# Changing a minibinder against a DUF1573 protein

The target is a DUF1573 domain-containing protein from Flavobacteriaceae.

Target sequence: MKKILLVAVLSIMGVAHAQTPNANAKPATPQPAQPAQKVDGPQITFENETIDYGTIPHNADGNREFVFVNTGNKPLIIESAQGSCGCTVPTTPKDPIQPGQRGVIGVRYATDRVGQFTKNVTVRSNAVGNEIKVLTIKGNVLQAPQPERTTPVKS

Starting binder sequence: SEEEKRRRRERMEKEKKIMIKLLKKLYKKYGAQEFKLLIKVLENHNMDDEAVEDFISVLENMEKTKNKELKKIFKELKKIYKKLMLQ

Folding the sequences together gives this model.
């Protein structure tokens, strides 16, 4: 009787008590927040994965920094970082980042490019489970004050 | 004309949705995090010609993978995306 088997499965689920699964009696205790996952290996955790330049003048300083921490237990190696255009030039630390230490992915946007922008930096590392990260920069570059012919209407 | 520019952006937004659906299927099939990240990139951009060029560059960055099967998939995605967006 296949329908009896189905009812038995639903009854088990409806009991809502810790089974003896071979793996996990997970406590029902509410967790205020799980602590940061402790990973065996390097791990990369950025303070912010998006930087908004806001509205900036033409040729304003285009340099910004993505700060990260090695939240793992092994040295973190940044293998590469690549911008989504030549207008977005990342820099990376060359030395391993030790557990608990901060590192920086630098980025320079070409602020001679007028207008709103959204660009990406693809970061590759040996971080376990996060070997690739995609960071975002965005903002709006104002048009330069043009030396417009302000010989306006010839009087 | 401004109407033609508006229609172009609207078509690109529709094609973006098609691309996202394809990427979701690829993520289910292959499990590679690159597909999930590509979806995030597309969702963060309003479509215009520059956004199209930027996404192509992101795909080219993804092609640098050591996984030969994924490399082929990213090359095909780039072809599909260009056909969808550049006519």

All structures and binding outcomes here are computational predictions, not experimental observations.

## His45Glu and Met62Trp

How does a binder with His45Glu and Met62Trp compare with the starting design? It is predicted to fall far short. Originally, loop residue His45 hydrogen-bonds to the backbone of target Thr118, and Met62, in helix 3, rests against target Ile132. The variant cannot be placed reliably on the target, so the effects of the new charge and the bulky ring remain unresolved.

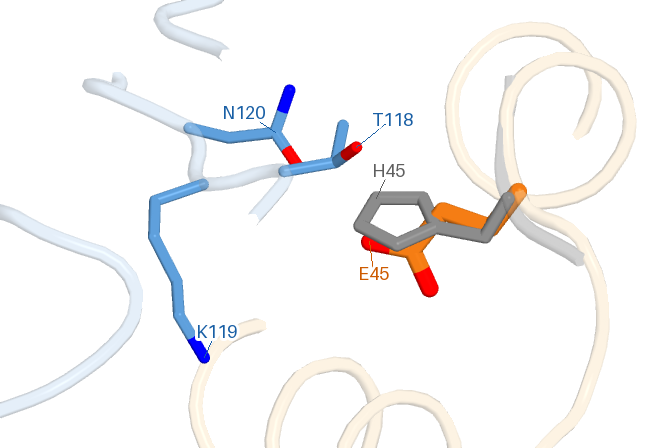
His45Glu, overlaid on the earlier pose, with the old side chain gray, the new one orange, and target Thr118, Lys119 and Asn120 blue. Dashes in these pictures mark polar contacts in a single prediction; the description keeps to bonds found in a majority of the models.

## Glu50Lys, Asp54Met and Val58Asp

Do Glu50Lys, Asp54Met and Val58Asp push affinity up or down? Sharply down, in the prediction. On binder helix 3, Glu50 forms salt bridges with target Arg113 and Lys119, and Asp54 also pairs with that lysine. Reversing one charge and removing the other plausibly spoils this attraction, though Asp58 may contribute. No dependable binding arrangement emerges.

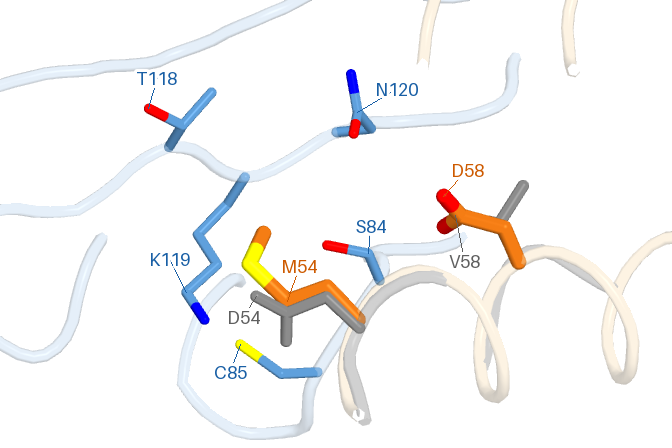
Asp54Met and Val58Asp, overlaid on the earlier pose, near target Ser84, Lys119 and Asn120.

## Glu34Gln, Asp54Lys and Met62Phe

After Glu34Gln, Asp54Lys and Met62Phe, how well does the design bind? Much less well, the model predicts, and its placement is uncertain. Lysine replaces the acid paired with target Lys119, which may turn attraction into repulsion. The other two changes, both near target Ile132, could share the blame.

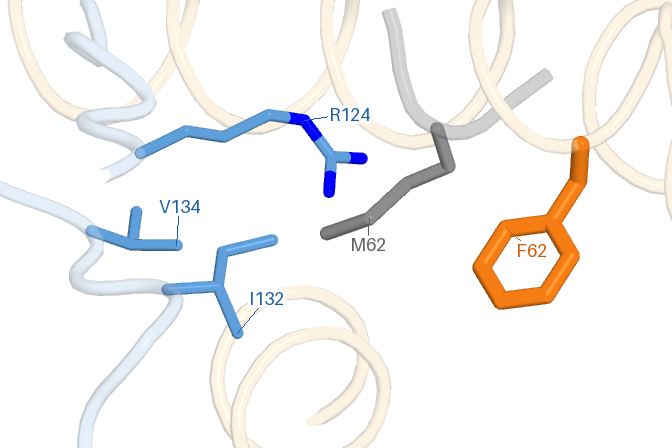
Met62Phe, overlaid on the earlier pose, near target Arg124, Ile132 and Val134.

## His45Gln

Does His45Gln disrupt association with the target? No, predicted association is much stronger. The binder loop gives up its hydrogen bond and packing with target Thr118, and Gln45 finds no lasting partner. Meanwhile, binder Val58 settles against target Asn120. Releasing the loop may let helix 3 sit better, although the contacts hardly explain so large a gain. The change is carried forward.

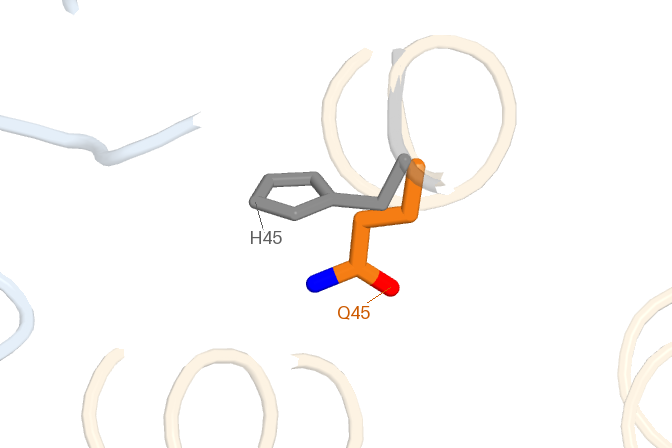
His45Gln, with the old binder overlaid on the new pose and no target residue near enough to draw.

## Leu37Tyr, Val58His and Lys64Trp

What affinity change is expected from Leu37Tyr, Val58His and Lys64Trp? A large decrease from the best design so far. Leu37, in binder helix 2, lies against target Ile132 and Val134, while binder Val58 meets target Asn120 and binder Lys64 grazes target Gln82 and Arg124. Three aromatic rings may crowd this face, but there is no reliable complex to confirm it.

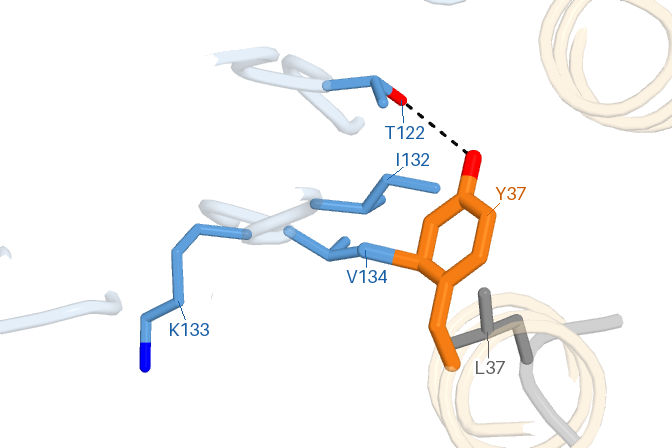
Leu37Tyr beside target Thr122, Ile132, Lys133 and Val134.

## Leu37Met, Val41Ile and Lys83Pro

How does the variant with Leu37Met, Val41Ile and Lys83Pro compare with the best design so far? It is predicted to underperform. Binder Met37 touches target Lys133 and Val134 but leaves Ile132, while binder Ile41 keeps valine's contacts with target Asn120 and Val134. The salt bridge from binder Lys40 to target Glu49 disappears. That loss could matter, as could a proline in helix 4.

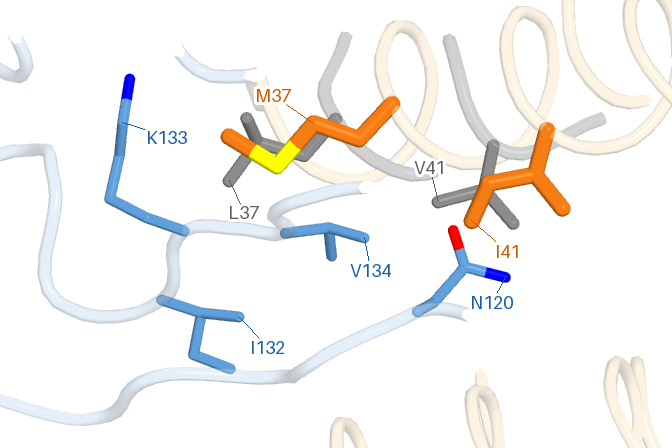
Leu37Met and Val41Ile beside target Asn120, Ile132, Lys133 and Val134.

## Lys25Pro, Leu26Met and Met62Thr

Which way do Lys25Pro, Leu26Met and Met62Thr move affinity? Far down, according to the model, which finds no convincing placement. Binder Lys25 and Leu26 have no persistent target partners, but proline lacks a backbone amide hydrogen and may break helix 1. The short Thr62 may also fail to reach target Ile132.

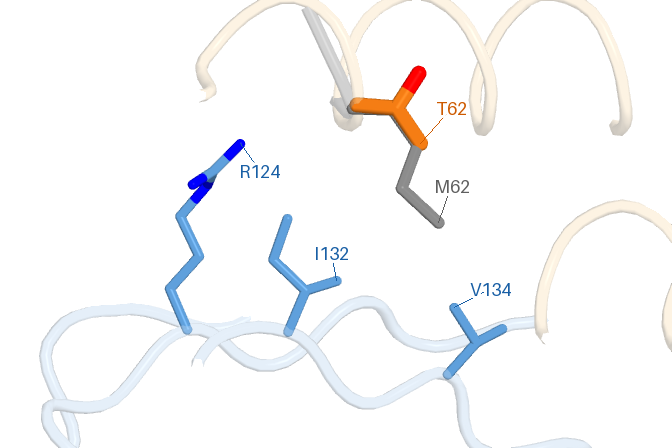
Met62Thr, overlaid on the earlier pose, near target Arg124, Ile132 and Val134.

## Tyr27Pro and Gln33Met

How well does the design bind after Tyr27Pro and Gln33Met? It is expected to bind far less well. Binder Tyr27 makes no sustained target contact, and Gln33, in helix 2, only brushes target Gly129 and Asn130. Since little direct contact is at stake, the variant's uncertain placement may reflect proline distorting helix 1.

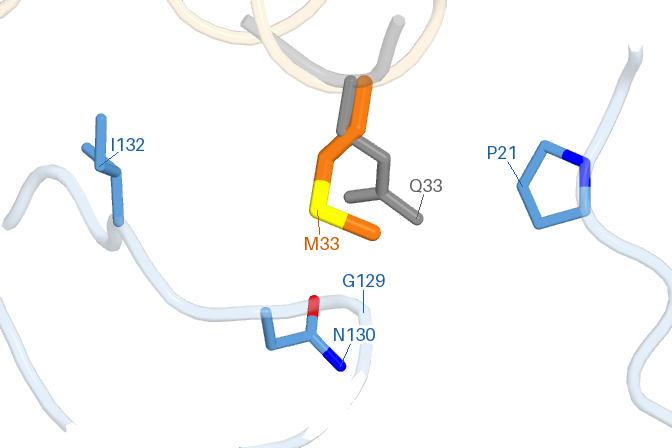
Gln33Met, overlaid on the earlier pose, near target Gly129, Asn130 and Ile132.

## Ile80Arg

Does Ile80Arg disrupt association? Yes, severely in the prediction. Ile80, in binder helix 4, makes a hydrophobic contact with target Leu5, whereas arginine holds no partner. The binder shifts, and a new hydrogen bond from its Asp54 to target Ser84 does not compensate. A charged side chain seems ill suited to this nonpolar spot.

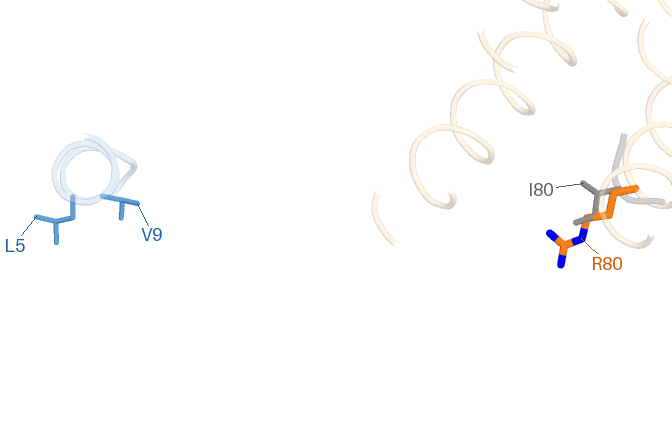
Ile80Arg with target Leu5 and Val9.

## Tyr30His and Asn46His

What affinity change is expected from Tyr30His and Asn46His? None to speak of. In binder helix 1, position 30 trades a hydrogen bond to the backbone of target Ile12 for a glancing contact with target Ala16. Loop position 46 still skims target Gln116. Elsewhere, binder Glu34 and Leu37 leave target Ile132, while contacts form with target Leu5, Ala8 and Arg124. These may balance out, and neither change is kept.

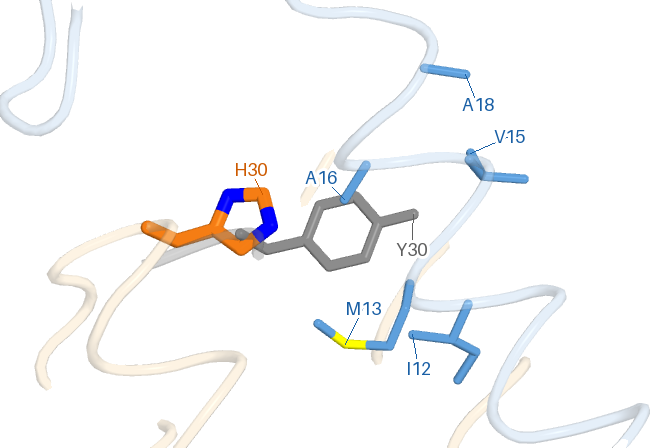
Tyr30His near target Ile12, Met13 and Ala16.

## Leu37Ile

How does Leu37Ile compare with the best design so far? It is predicted to do far worse. Isoleucine keeps contact with target Val134 but loses Ile132. The binder shifts, and its Glu34 and Ser57 lose packing against target Ile132 and Ser84, respectively. Because leucine and isoleucine are isomers, shape is the likely cause: branching next to the backbone may fit poorly here.

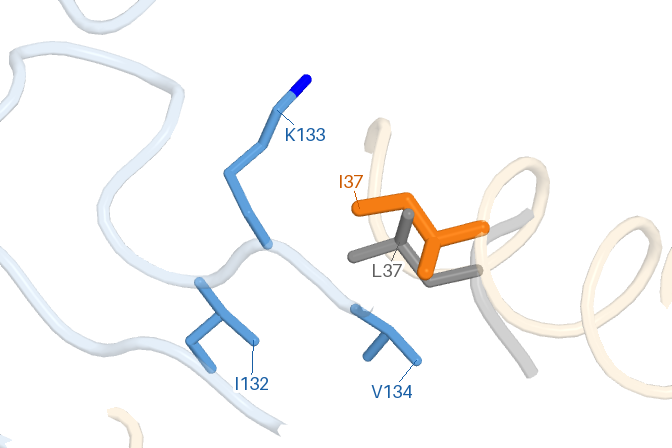
Leu37Ile beside target Ile132, Lys133 and Val134.

## Glu50Arg

Does Glu50Arg raise or lower affinity? It lowers predicted affinity greatly, leaving no trustworthy bound arrangement. A positive side chain replaces the binder acid that bridges target Arg113 and Lys119. As the only change, it supports the inference that this basic patch needs a negative partner.

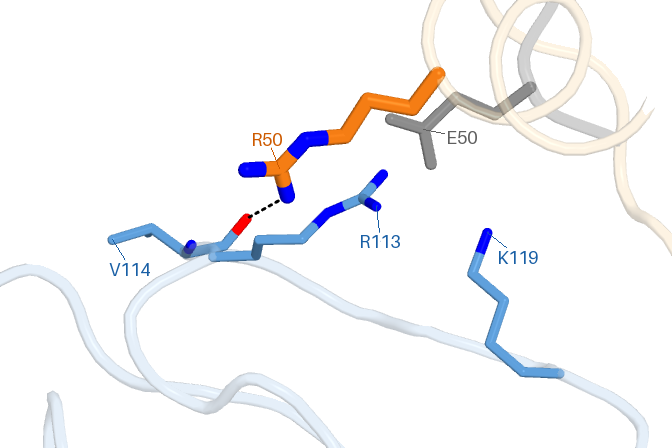
Glu50Arg with target Arg113, Val114 and Lys119.

## Leu37Glu and Asn44Gly

After Leu37Glu and Asn44Gly, how well does the design bind? Far better, the model predicts. Binder Glu37 gives up target Ile132 but lies along Lys133 and Val134 on the same strand, forming a salt bridge with the lysine and a hydrogen bond to the valine's backbone. Binder Lys40 also bonds to that backbone.

These gains appear to outweigh the like charges now near each other: binder Glu37 with target Glu49, and binder Lys40 with target Lys133. Gly44, in helix 2, scarcely reaches target Thr118, but its contribution cannot be separated. Both changes are carried forward.

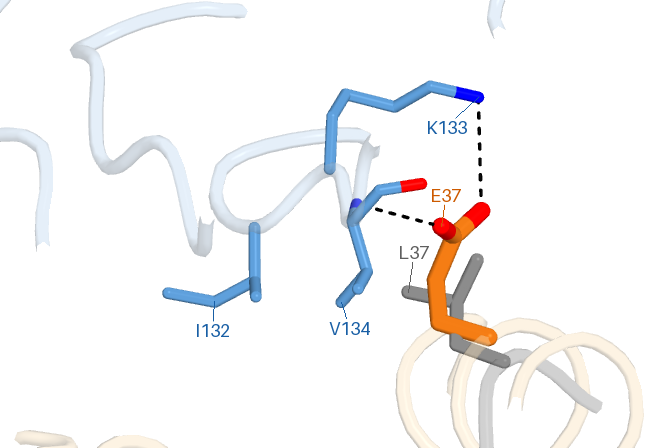
Leu37Glu beside target Ile132, Lys133 and Val134.

## Val58Ile, Asn61Val and Lys66Arg

Do Val58Ile, Asn61Val and Lys66Arg disrupt association? No, modelled association improves. In binder helix 3, the larger Ile58 keeps target Asn120 and reaches Val134. Binder Val61 retains target Gln82 and Thr122, with packing against target Arg124 replacing a backbone hydrogen bond. In the following loop, Arg66 forms a salt bridge with target Glu79 that lysine lacked, despite approaching the positive Arg124. Fuller packing and the new charge pair may both help, and all three changes are kept.

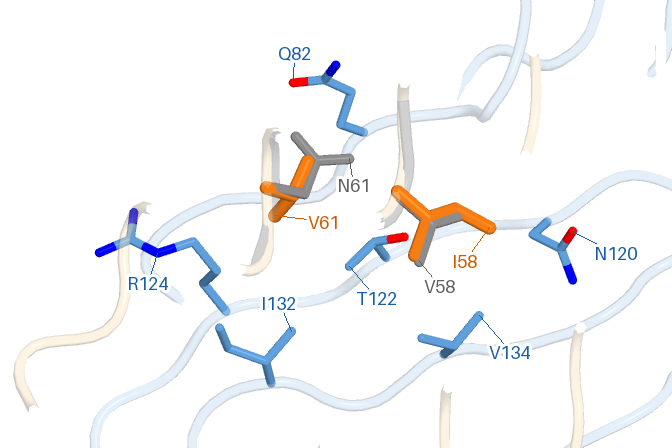
Asn61Val and Val58Ile, with the old binder overlaid on the new pose, near target Gln82, Asn120, Thr122, Arg124 and Val134.

## Lys29Arg and Arg66Ser

What affinity change is expected from Lys29Arg and Arg66Ser? A decrease. Position 29, in binder helix 1, leans on target Met13 with either side chain. Binder Ser66 hydrogen-bonds to target Arg124 but loses the bridge to target Glu79, and binder Val61 and Lys64 stop packing against Arg124. New contacts from binder Tyr30 and Thr65 apparently fail to cover these losses.

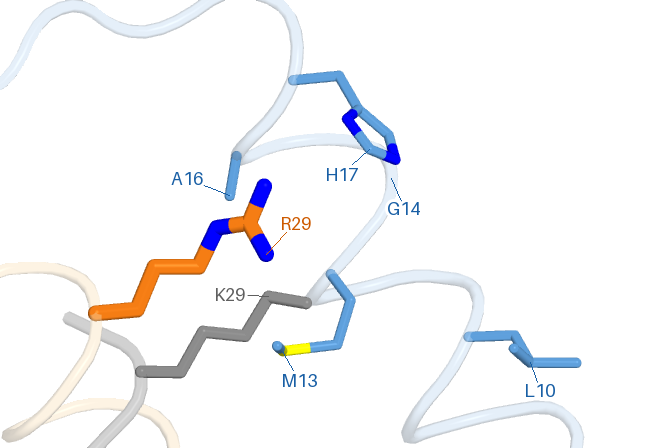
Lys29Arg near target Leu10, Met13 and His17.

## Glu69Met

How does Glu69Met compare with the best design so far? It is predicted to roughly match it. Glu69, in binder helix 4, only grazes target Val15 and Ala16, whereas methionine rests against target Asn22. Binder Ser57 also regains packing with target Ser84. These contacts bring no clear benefit, and the change is not kept.

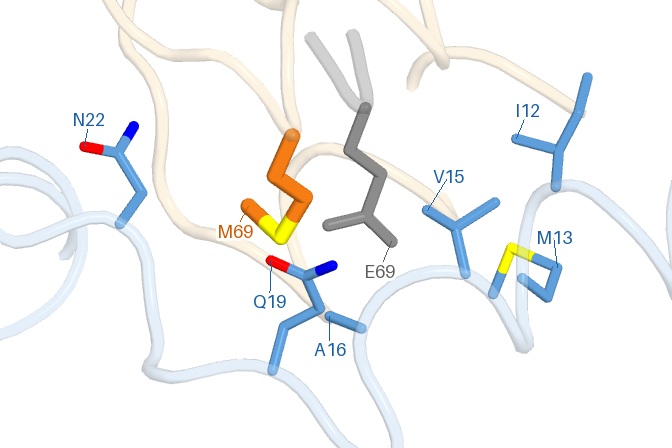
Glu69Met near target Val15, Ala16 and Asn22.

## The resulting design and what the target favors

The best design overall carries Leu37Glu, Asn44Gly, His45Gln, Val58Ile, Asn61Val and Lys66Arg. It is predicted to bind far better than the start, with a confidently modelled interface.

Final binder sequence: SEEEKRRRRERMEKEKKIMIKLLKKLYKKYGAQEFKELIKVLEGQNMDDEAVEDFISILEVMEKTRNKELKKIFKELKKIYKKLMLQ

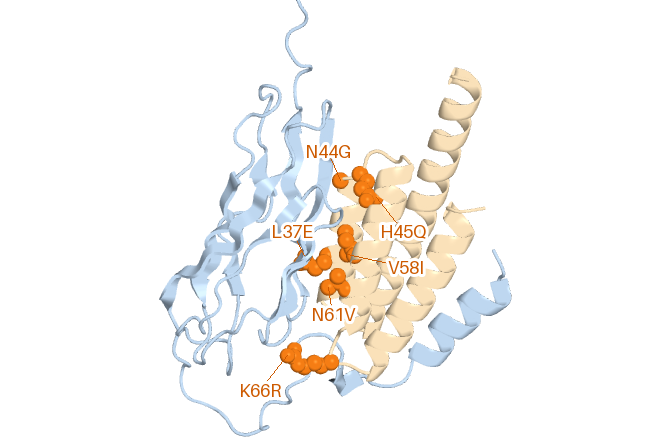
The final complex, with the target pale blue, the binder pale orange, and side chains that differ from the start as orange spheres.

The predictions favor an interface carried by binder helices 2 and 3, with complementary charges. Binder Glu50 and Asp54 face the target's Arg113 and Lys119 patch, while binder Glu37, Lys40 and Arg66 pair with target Lys133, Glu49 and Glu79, respectively. Between them, moderately sized nonpolar side chains at binder positions 41, 58, 61 and 62 cover the target strands around Asn120, Thr122, Ile132 and Val134. Glutamine is favored over histidine at binder position 45, and isoleucine over arginine at 80.

The predictions argue most directly against arginine at binder positions 50 and 80 and isoleucine at 37. Helical prolines, aromatic rings in the central contact patch and loss of the acid at 54 also look unfavorable, though each appears only alongside other changes.